User: The target is a WbqC-like protein from Bacteroidia, possibly a single domain of it, and the binder is a 77-residue minibinder.

Target: MTVGIMQPYFMPYIGYFQLIKSVDKYVVYDDVNYIKGGWVSRNNLLINGEKQMFTIVLKGASPNKLFNEIEIGDDFKKLMKTLHMNYSKSSNFEETMALMEKIISFPNKQLPLFIANSFREILGYLSIDTEIIMSSNIQKDNTLKGKDKVLNICNILGADTYYNAIGGQELYSKKEFKEHNITLSFIETIIQPYAQMHNTNFVPGLSIIDVLMNNSKQNVNLLLDSFVLR

Starting design: MPLSRREIKRAMRQVFDSDDPEQNAAIYLFLKRQARALGDDEMARLLKQMYFEYAPPGQNGANFIDDFLDILDSDDD

Folding the sequences together gives this model.
């Protein structure tokens, strides 16, 4: 049984969903401190043919607060206008806008629950069966930090395998995880270009929104399988 | 001259409050090199971990915020 654990990010890069799809259970890490100035509330889109950042507004965001103590404070009008203006010619525009409307209309504005619902909506749209679990709903030793908290969650869930994003390759020891009877592997995205409306050069590293806008469900699923395990 | 341990910690606090993930990544990489120049391998390792948290394309998934906050609250040398 394979587990992945990550902080909740709003409409993240495709590699995030490659992780979600590749595991049996995905844990939304809602009971750790918020990371200000990162990718939680912001990502990149194609705007006027170039990579530009969008940001959603949060209420009560502070590095001294847990993710589950923070709320969405955005009405999403700016984001939806940006998507309409810049993606109306994308091959999958209407389906993606309908999906976005479902996501932004979710009534619970607690940050990790809002984001977890967005994952469930996207997974349902893509017919992906991964179980989404909130870390705060797991009865565990919350005095543990870092890798020890990760290992504790894995043990409680009965995992024999843990997948992490490639950036953790220098941070986590496969040997130490193996000592806890867990096989540690890292997901490294293989970049596969796709048509981005009329853009002549492929722009990588954008939000999953760009992927959904420019690809059928079937092709999104193929792109989600485009990685190697290290 | 490399930054002092206190100067690195001050810069870490300011970056942590920043709203630009790509700028944060660049600054954490610089600070990691400063910590290594001081011979503070533990700080350098944690700054490297923070770099991966902010590095494009924002999918590195490191969960080191508690360790990072512990360094910010630690006593200076």
């Amino acid at each position: 049984m394979t587990v992945g654990i990550m902080q909740p990010y709003f409409m993240p890069y495709i590699g995030y969903f490659q992780l979600i799809k590749s595991v049996d259970k995905y844990v939304v890490y809602d009971d750790v401190n918020y990371i200000k100035g990162g990718w939680v509330s912001r990502n990149n889109l194609l705007i006027n043919g170039e990579k530009q950042m969008f940001t959603i507004v949060l209420k009560g965001a502070s590095p001294n607060k847990l993710f589950n103590e923070i709320e969405i404070g955005d009405d999403f009008k700016k984001l939806m206008k940006t998507l309409h203006m810049n993606y109306s010619k994308s091959s999958n525009f209407e389906e993606t806008m309908a999906l976005m409307e479902k996501i932004i209309s979710f009534p619970n504005k607690q940050l990790p629950l809002f984001i977890a619902n967005s994952f469930r909506e996207i997974l349902g749209y893509l017919s992906i069966d991964t179980e989404i679990i909130m870390s705060s709903n797991i009865q565990k030793d919350n005095t543990l930090k870092g890798k020890d908290k990760v290992l504790n969650i894995c043990n409680i869930l009965g995992a024999d395998t843990y997948y992490n994003a490639i950036g953790g390759q220098e941070l986590y020891s496969k040997k130490e995880f193996k000592e806890h009877n867990i096989t540690l592997s890292f997901i490294e995205t293989i970049i596969q270009p796709y048509a981005q409306m009329h853009n002549t050069n492929f722009v990588p590293g954008l939000s999953i929104i760009d992927v959904l806008m420019n690809n059928s469900k079937q092709n999104v699923n193929l792109l989600l399988d485009s990685f190697v395990l290290r | 001259m490399p930054l002092s341990r206190r100067e690195i910690k001050r810069a870490m606090r300011q970056v942590f409050d920043s709203d630009d993930p790509e700028q944060n990544a660049a600054i954490y990489l610089f600070l990691k090199r400063q910590a290594r120049a001081l011979g503070d391998d533990e700080m350098a390792r944690l700054l490297k971990q923070m770099y991966f948290e902010y590095a494009p394309p924002g999918q590195n998934g490191a969960n080191f915020i508690d360790d990072f906050l512990d360094i910010l609250d630690s006593d200076d040398d």

How does the binder sit?

Model: Its second and third helices flank the target's loop from I35 to W39, and the third also reaches the target helix carrying G167, E170 and L171. The long binder loop that follows runs past target Q7, Y13 and K145. Binder D19, E22 and K48 form salt bridges with target R42, K51 and E170, respectively. Every structure and binding effect here is computed, not measured.

User: The first trial is Y54M/Q59L. Y54 lies along target I35 to G38 and hydrogen-bonds to the K36 backbone, while Q59 rests on target Y13. What happens?

Model: Predicted binding is essentially unchanged, so the starting design remains the template, the best so far and the base for further mutations. M54 loses target I35 and K36, while L59 adds contacts including target M6 and Y16. The two effects may cancel.

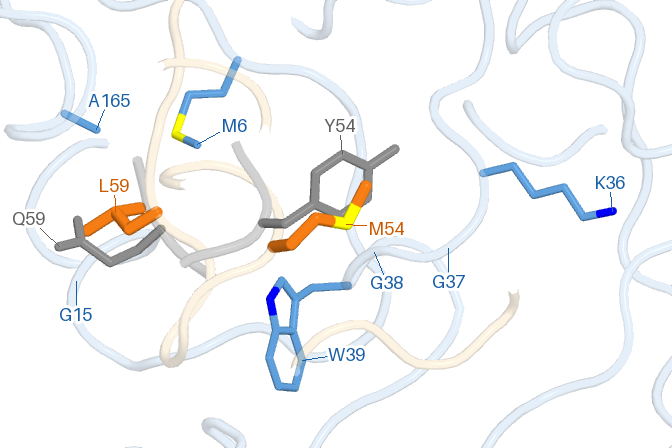
Y54M/Q59L near target M6 and K36 to W39, with old side chains gray, new ones orange and target residues blue. The close-ups each come from a single predicted structure, whose polar contacts are dashed; the text follows the consensus of the predictions, so the two can differ.

User: What about N60H? N60 only brushes target N164, G167 and G168.

Model: The prediction is about level. Histidine also just grazes the target, apparently trading one loose fit for another.

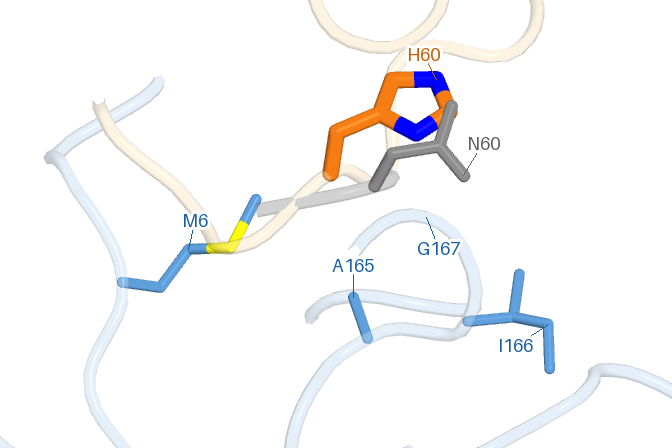
N60H near target M6 and A165 to G167.

User: Next is S18D/Y54Q. S18 skims target G37, and Y54 covers the I35 to G38 stretch.

Model: This is predicted to impair binding, and no reliable pose emerges. Glutamine may cover that stretch poorly, but the new charge at 18 could also be responsible.

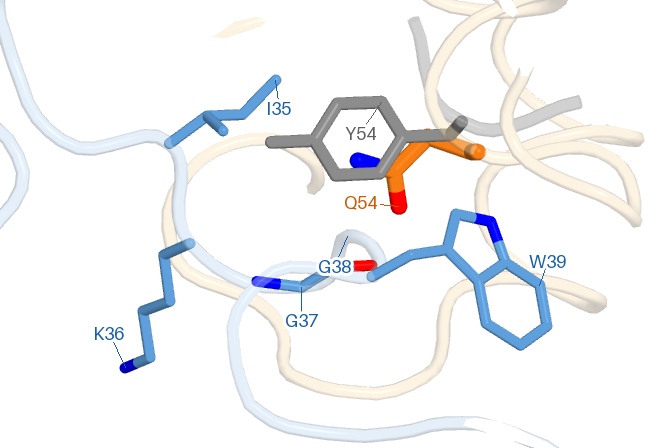
Y54Q beside target I35 to W39.

User: And N60Q, again replacing the asparagine loosely held near target G167?

Model: It comes out ahead in the prediction and becomes the template. Q60 packs against target W39 and makes a backbone-to-backbone hydrogen bond with G167. Binder A55 and P57 also engage W39, so the longer amide side chain may help reseat the whole loop.

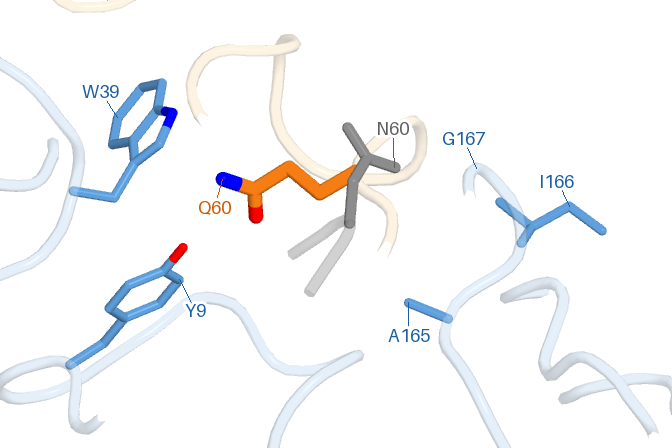
N60Q with target Y9, W39 and G167.

User: A62 now touches target M6, and its backbone bonds to N164 and Y172. How does A62E fare?

Model: Predicted affinity is much lower, with no dependable pose. This snug spot probably cannot accommodate a longer, charged side chain.

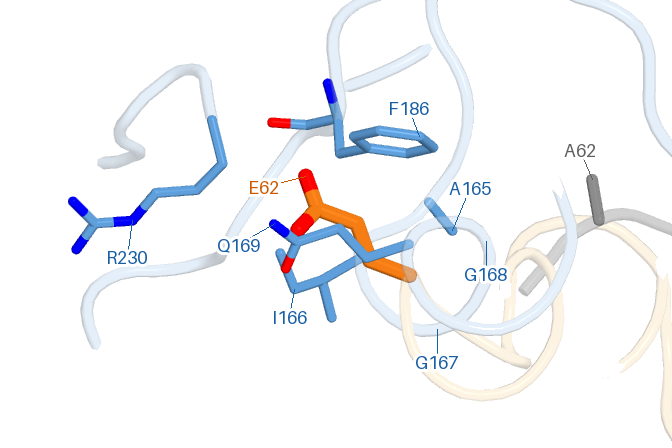
A62E laid onto the template's pose, near target A165 to Q169.

User: F16 touches target P63 and bonds through its backbone to K36. What does F16D do?

Model: Predicted binding hardly moves. D16 makes little contact and binder D19 loses its salt bridge, but binder D17 picks up target K36, G37 and R42, which may compensate.

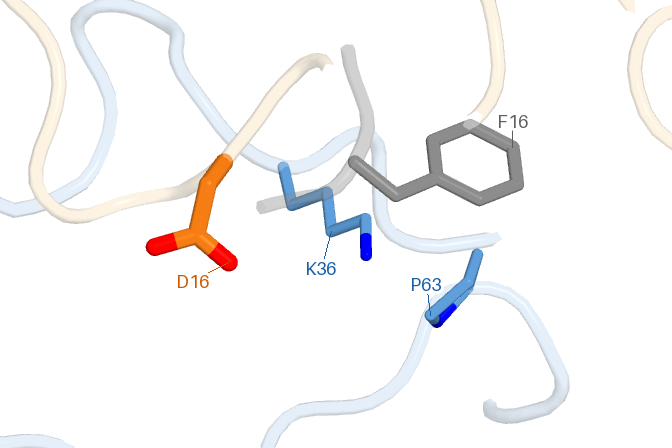
F16D beside target K36 and P63.

User: Consider E53Q/Y54L/A55P/F64L. E53 contacts target Q7 and I35, Y54 lines I35 to G38, A55's backbone bonds to W39, and F64 nestles among I5, Y29, V150 and Y172.

Model: The variant falls far behind in the prediction and has no trustworthy pose. Proline cannot donate a backbone hydrogen bond, and two aromatic rings are gone, but no one mutation can be blamed.

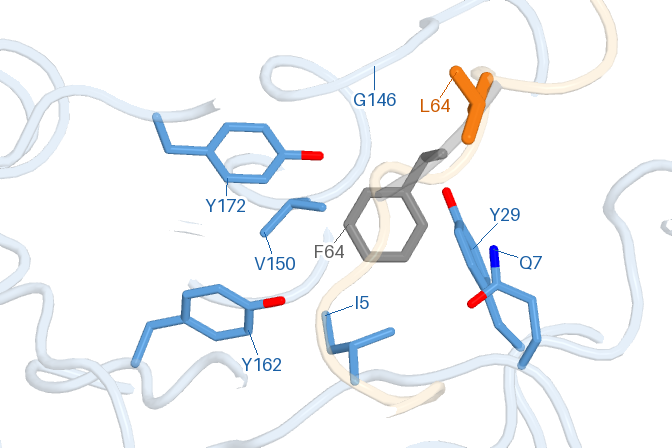
F64L laid onto the template's pose, among target I5, Y29, V150 and Y172.

User: How about N24S/K48V/A62M/L69M? N24 bonds to the backbone of target G37, K48 pairs with E170, A62 touches M6, and L69 rests on target P63 and N64.

Model: Predicted binding is reduced. S24 loses its hydrogen bond, V48 cannot form the salt bridge, and M69 makes only glancing contact. M62 reaches target I5, Y29 and V150, yet that hydrophobic packing does not rescue the set.

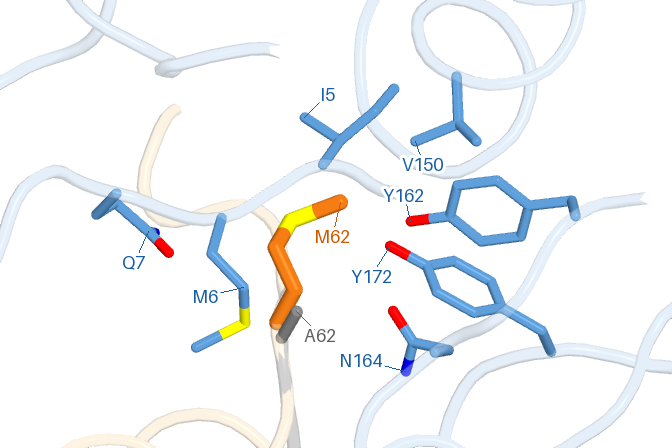
A62M among target I5, M6, V150 and Y162.

User: F52 lies against target G167, E170 and L171. What is the effect of F52M?

Model: Predicted affinity is lower. M52 no longer touches target L171, and binder K48 loses its bond to the E170 backbone. A flat ring probably covers this helix better than a flexible chain.

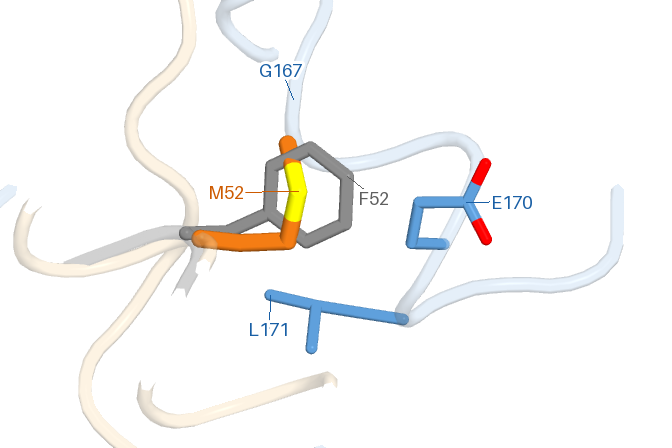
F52M against target G167, E170 and L171.

User: Take P21E/K48I/A55L/L69H. P21 packs against target G38, W39, R42 and M53. K48 pairs with target E170, A55 bonds to W39, and L69 touches target P63 and N64.

Model: These are predicted to impair binding severely, leaving the pose uncertain. Putting a charge in proline's compact site and removing the K48 salt bridge are both plausible causes.

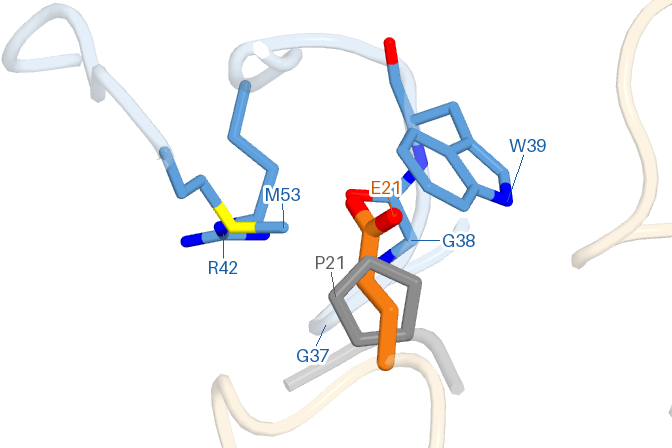
P21E laid onto the template's pose, near target W39, R42 and M53.

User: What if L69D alone replaces that leucine on target P63 and N64?

Model: Predicted binding stays about the same. Aspartate scarcely reaches either residue, suggesting that the leucine's packing contributes little.

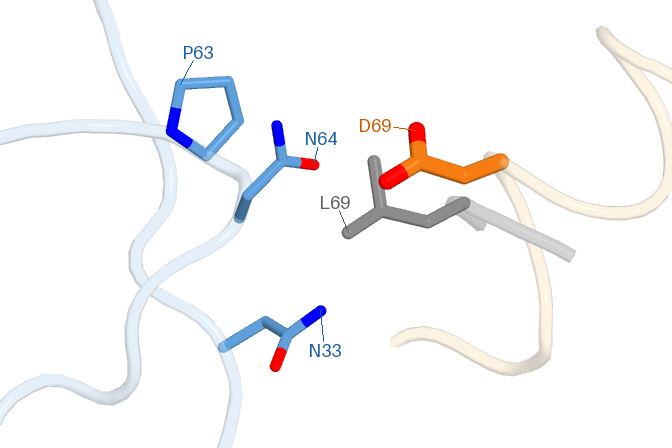
L69D near target N33, P63 and N64.

User: Now F16W/S18N/Q59S/L69M. F16 contacts target K36 and P63, and L69 contacts P63 and N64. S18 and Q59 merely skirt target G37 and I166 to G167, respectively.

Model: It comes out behind in the prediction. W16 packs on target K36 and P63, while the other three make little or no contact. Binder Y54 loses its packing on K36 and P57 loses W39, so the cost may be indirect.

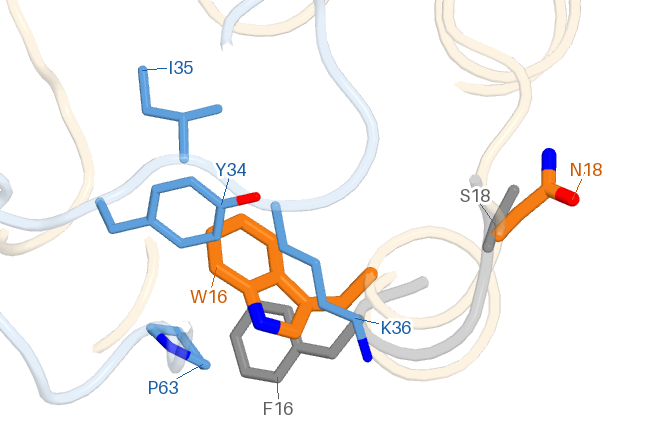
F16W/S18N near target I35, K36 and P63.

User: And D19E/N24M/F52Y/P57N? D19 pairs with target R42, N24 bonds to G37, F52 covers G167, E170 and L171, and P57 touches Y13, W39 and G205.

Model: Together they lower predicted affinity. E19 keeps the salt bridge, but M24 loses the hydrogen bond, Y52 packs only on target G167, and N57 only on Y13. Several losses may add up.

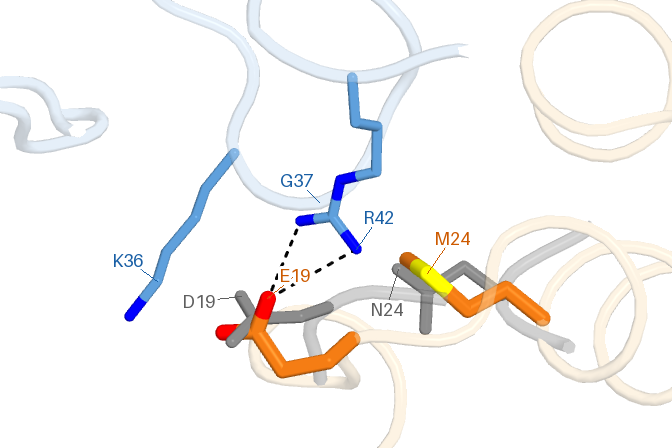
D19E/N24M beside target K36, G37 and R42.

User: A11 has no lasting target contact, while F64 sits among target I5, Y29, G146, V150 and Y172. What comes of A11R/F64N?

Model: There is no clear change in predicted binding. R11 stays off the target, and the asparagine at 64 packs only against target V32. The contacts do not explain why losing so much packing is tolerated.

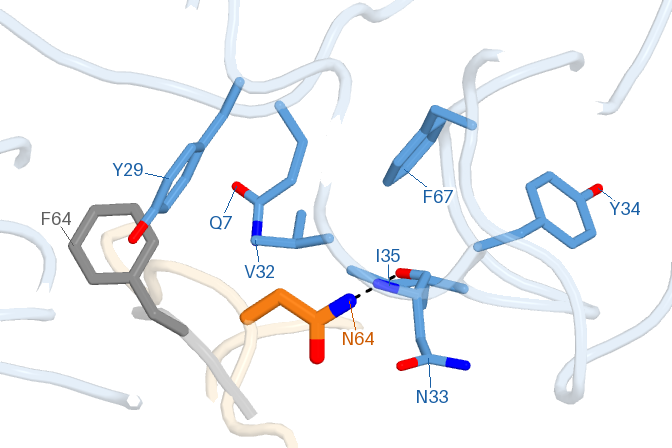
F64N near target Y29, V32 and I35.

User: Next comes G61A/N63T. G61 hovers by target N164, A165, G167 and G168, and N63's backbone bonds to Q7.

Model: The pair is predicted to improve binding and is carried into the template. A61 packs against target G167, and both A61's backbone and T63 bond to Q7. Alanine and branched threonine may also stiffen the loop, though their contributions cannot be separated.

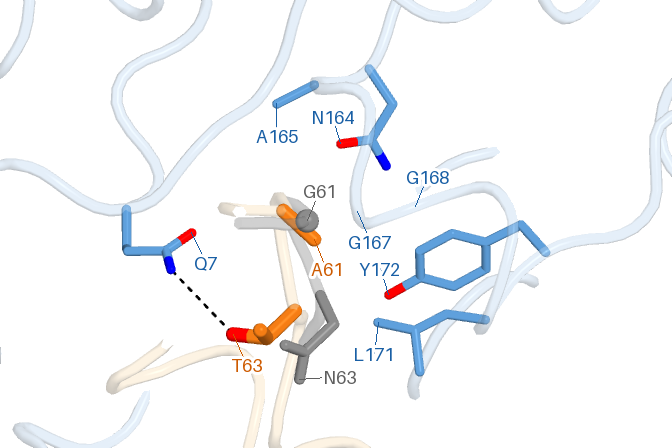
G61A/N63T with target Q7, G167 and Y172.

User: What about A61D/I65V/D66N/L69A? A61 contacts target Q7 and G167, I65 grazes N33, D66 holds K145 and the G146 backbone, and L69 touches target P63 and N64.

Model: Predicted binding is sharply reduced. D61 bonds to target N164 and V65 touches V32, but N66 lets go, A69 makes little contact, and binder A62 loses its bonds to N164 and Y172. Moving a negative charge from beside a lysine into a tight site may be the problem.

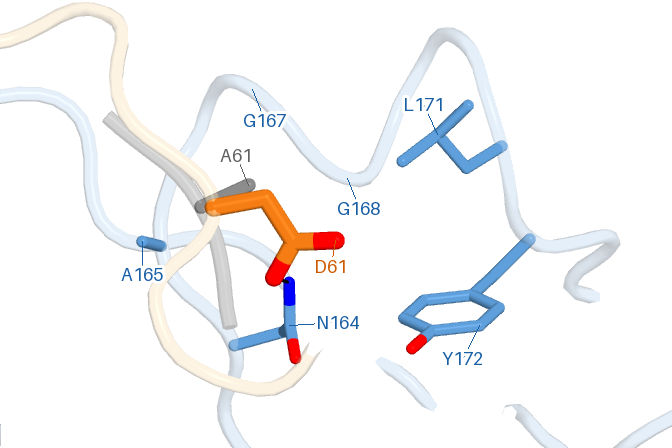
A61D among target N164, G167, G168 and L171.

User: Then F52Y/E53I/F68L/L69D. F52 covers target G167, E170 and L171, E53 lies on I35, F68 has no steady contact, and L69 touches target P63 and N64.

Model: Predicted affinity is higher, and all four join the template. Y52 keeps the ring's contacts, I53 packs on target I35, L68 stays off the target, and D69 just brushes it. Binder T63 gains target L171 and a hydrogen bond to Y172. Isoleucine plausibly suits hydrophobic I35 better than glutamate does, but that mutation is not tested alone.

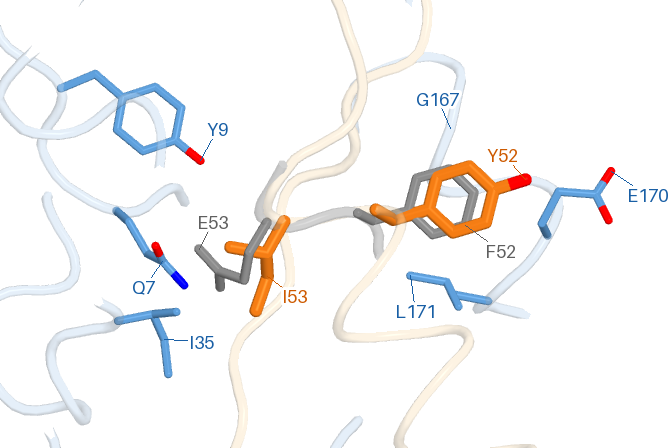
F52Y/E53I with target I35, G167, E170 and L171.

User: How does F16D/A62G do? F16's backbone bonds to target K36, while A62 touches M6 and bonds to N164.

Model: It is predicted to impair binding. D16 makes only faint contact. G62 keeps the backbone bond but loses target M6, and binder T63 loses its packing on L171 and Y172. Since F16D alone is neutral on an earlier template, the missing methyl and added flexibility at 62 are the likelier cause.

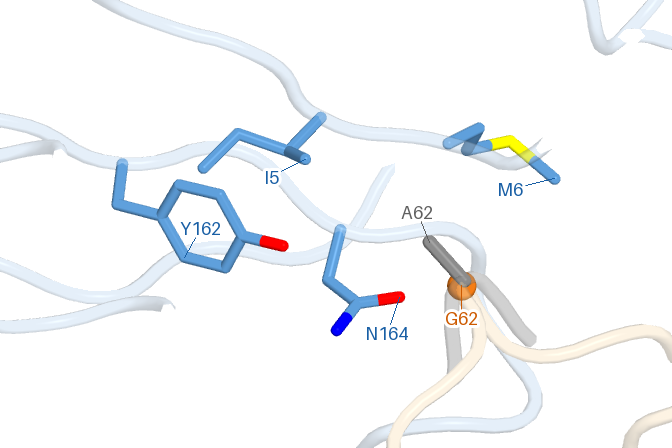
A62G near target I5, M6, Y162 and N164.

User: Which design is best overall, and what does this target want?

Model: The best carries F52Y/E53I/N60Q/G61A/N63T/F68L/L69D. It comes out far ahead of the start in the prediction, with a confidently modelled interface.

Final design: MPLSRREIKRAMRQVFDSDDPEQNAAIYLFLKRQARALGDDEMARLLKQMYYIYAPPGQQAATFIDDLDDILDSDDD

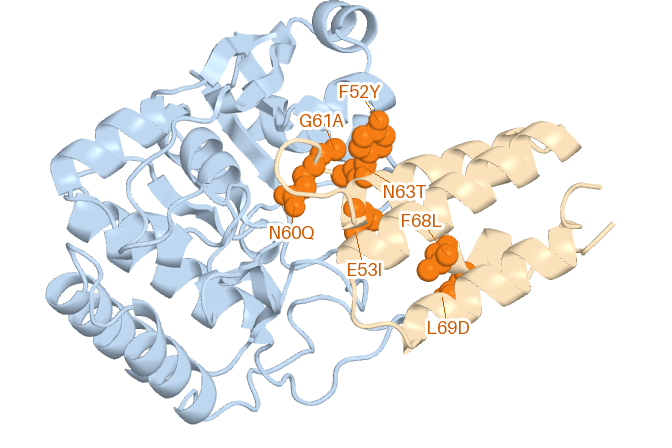
The final complex, with the target pale blue, the binder pale orange and side chains that differ from the start as orange spheres.

The predictions favor a closely fitted binder loop at 60 to 63, against target M6, Q7, N164, G167 and Y172. That means glutamine at 60, alanine at 62, and alanine at 61 together with threonine at 63. They also favor an aromatic ring at 52 over target G167, E170 and L171, and possibly a hydrophobic side chain at 53 against I35.

Binder P21, N24, Y54 and P57 hold the target's I35 to W39 loop, while D19, E22, K48 and D66 meet opposite charges at target R42, K51, E170 and K145. Keeping these looks prudent, although none is tested singly. Binder positions 16, 64 and 69 appear to tolerate polar replacements.

The predictions argue most directly against glutamate at 62 and methionine at 52. With less certainty, they disfavor methionine or glycine at 62, aspartate at 61, and combinations that remove the K48 salt bridge or the N24 hydrogen bond.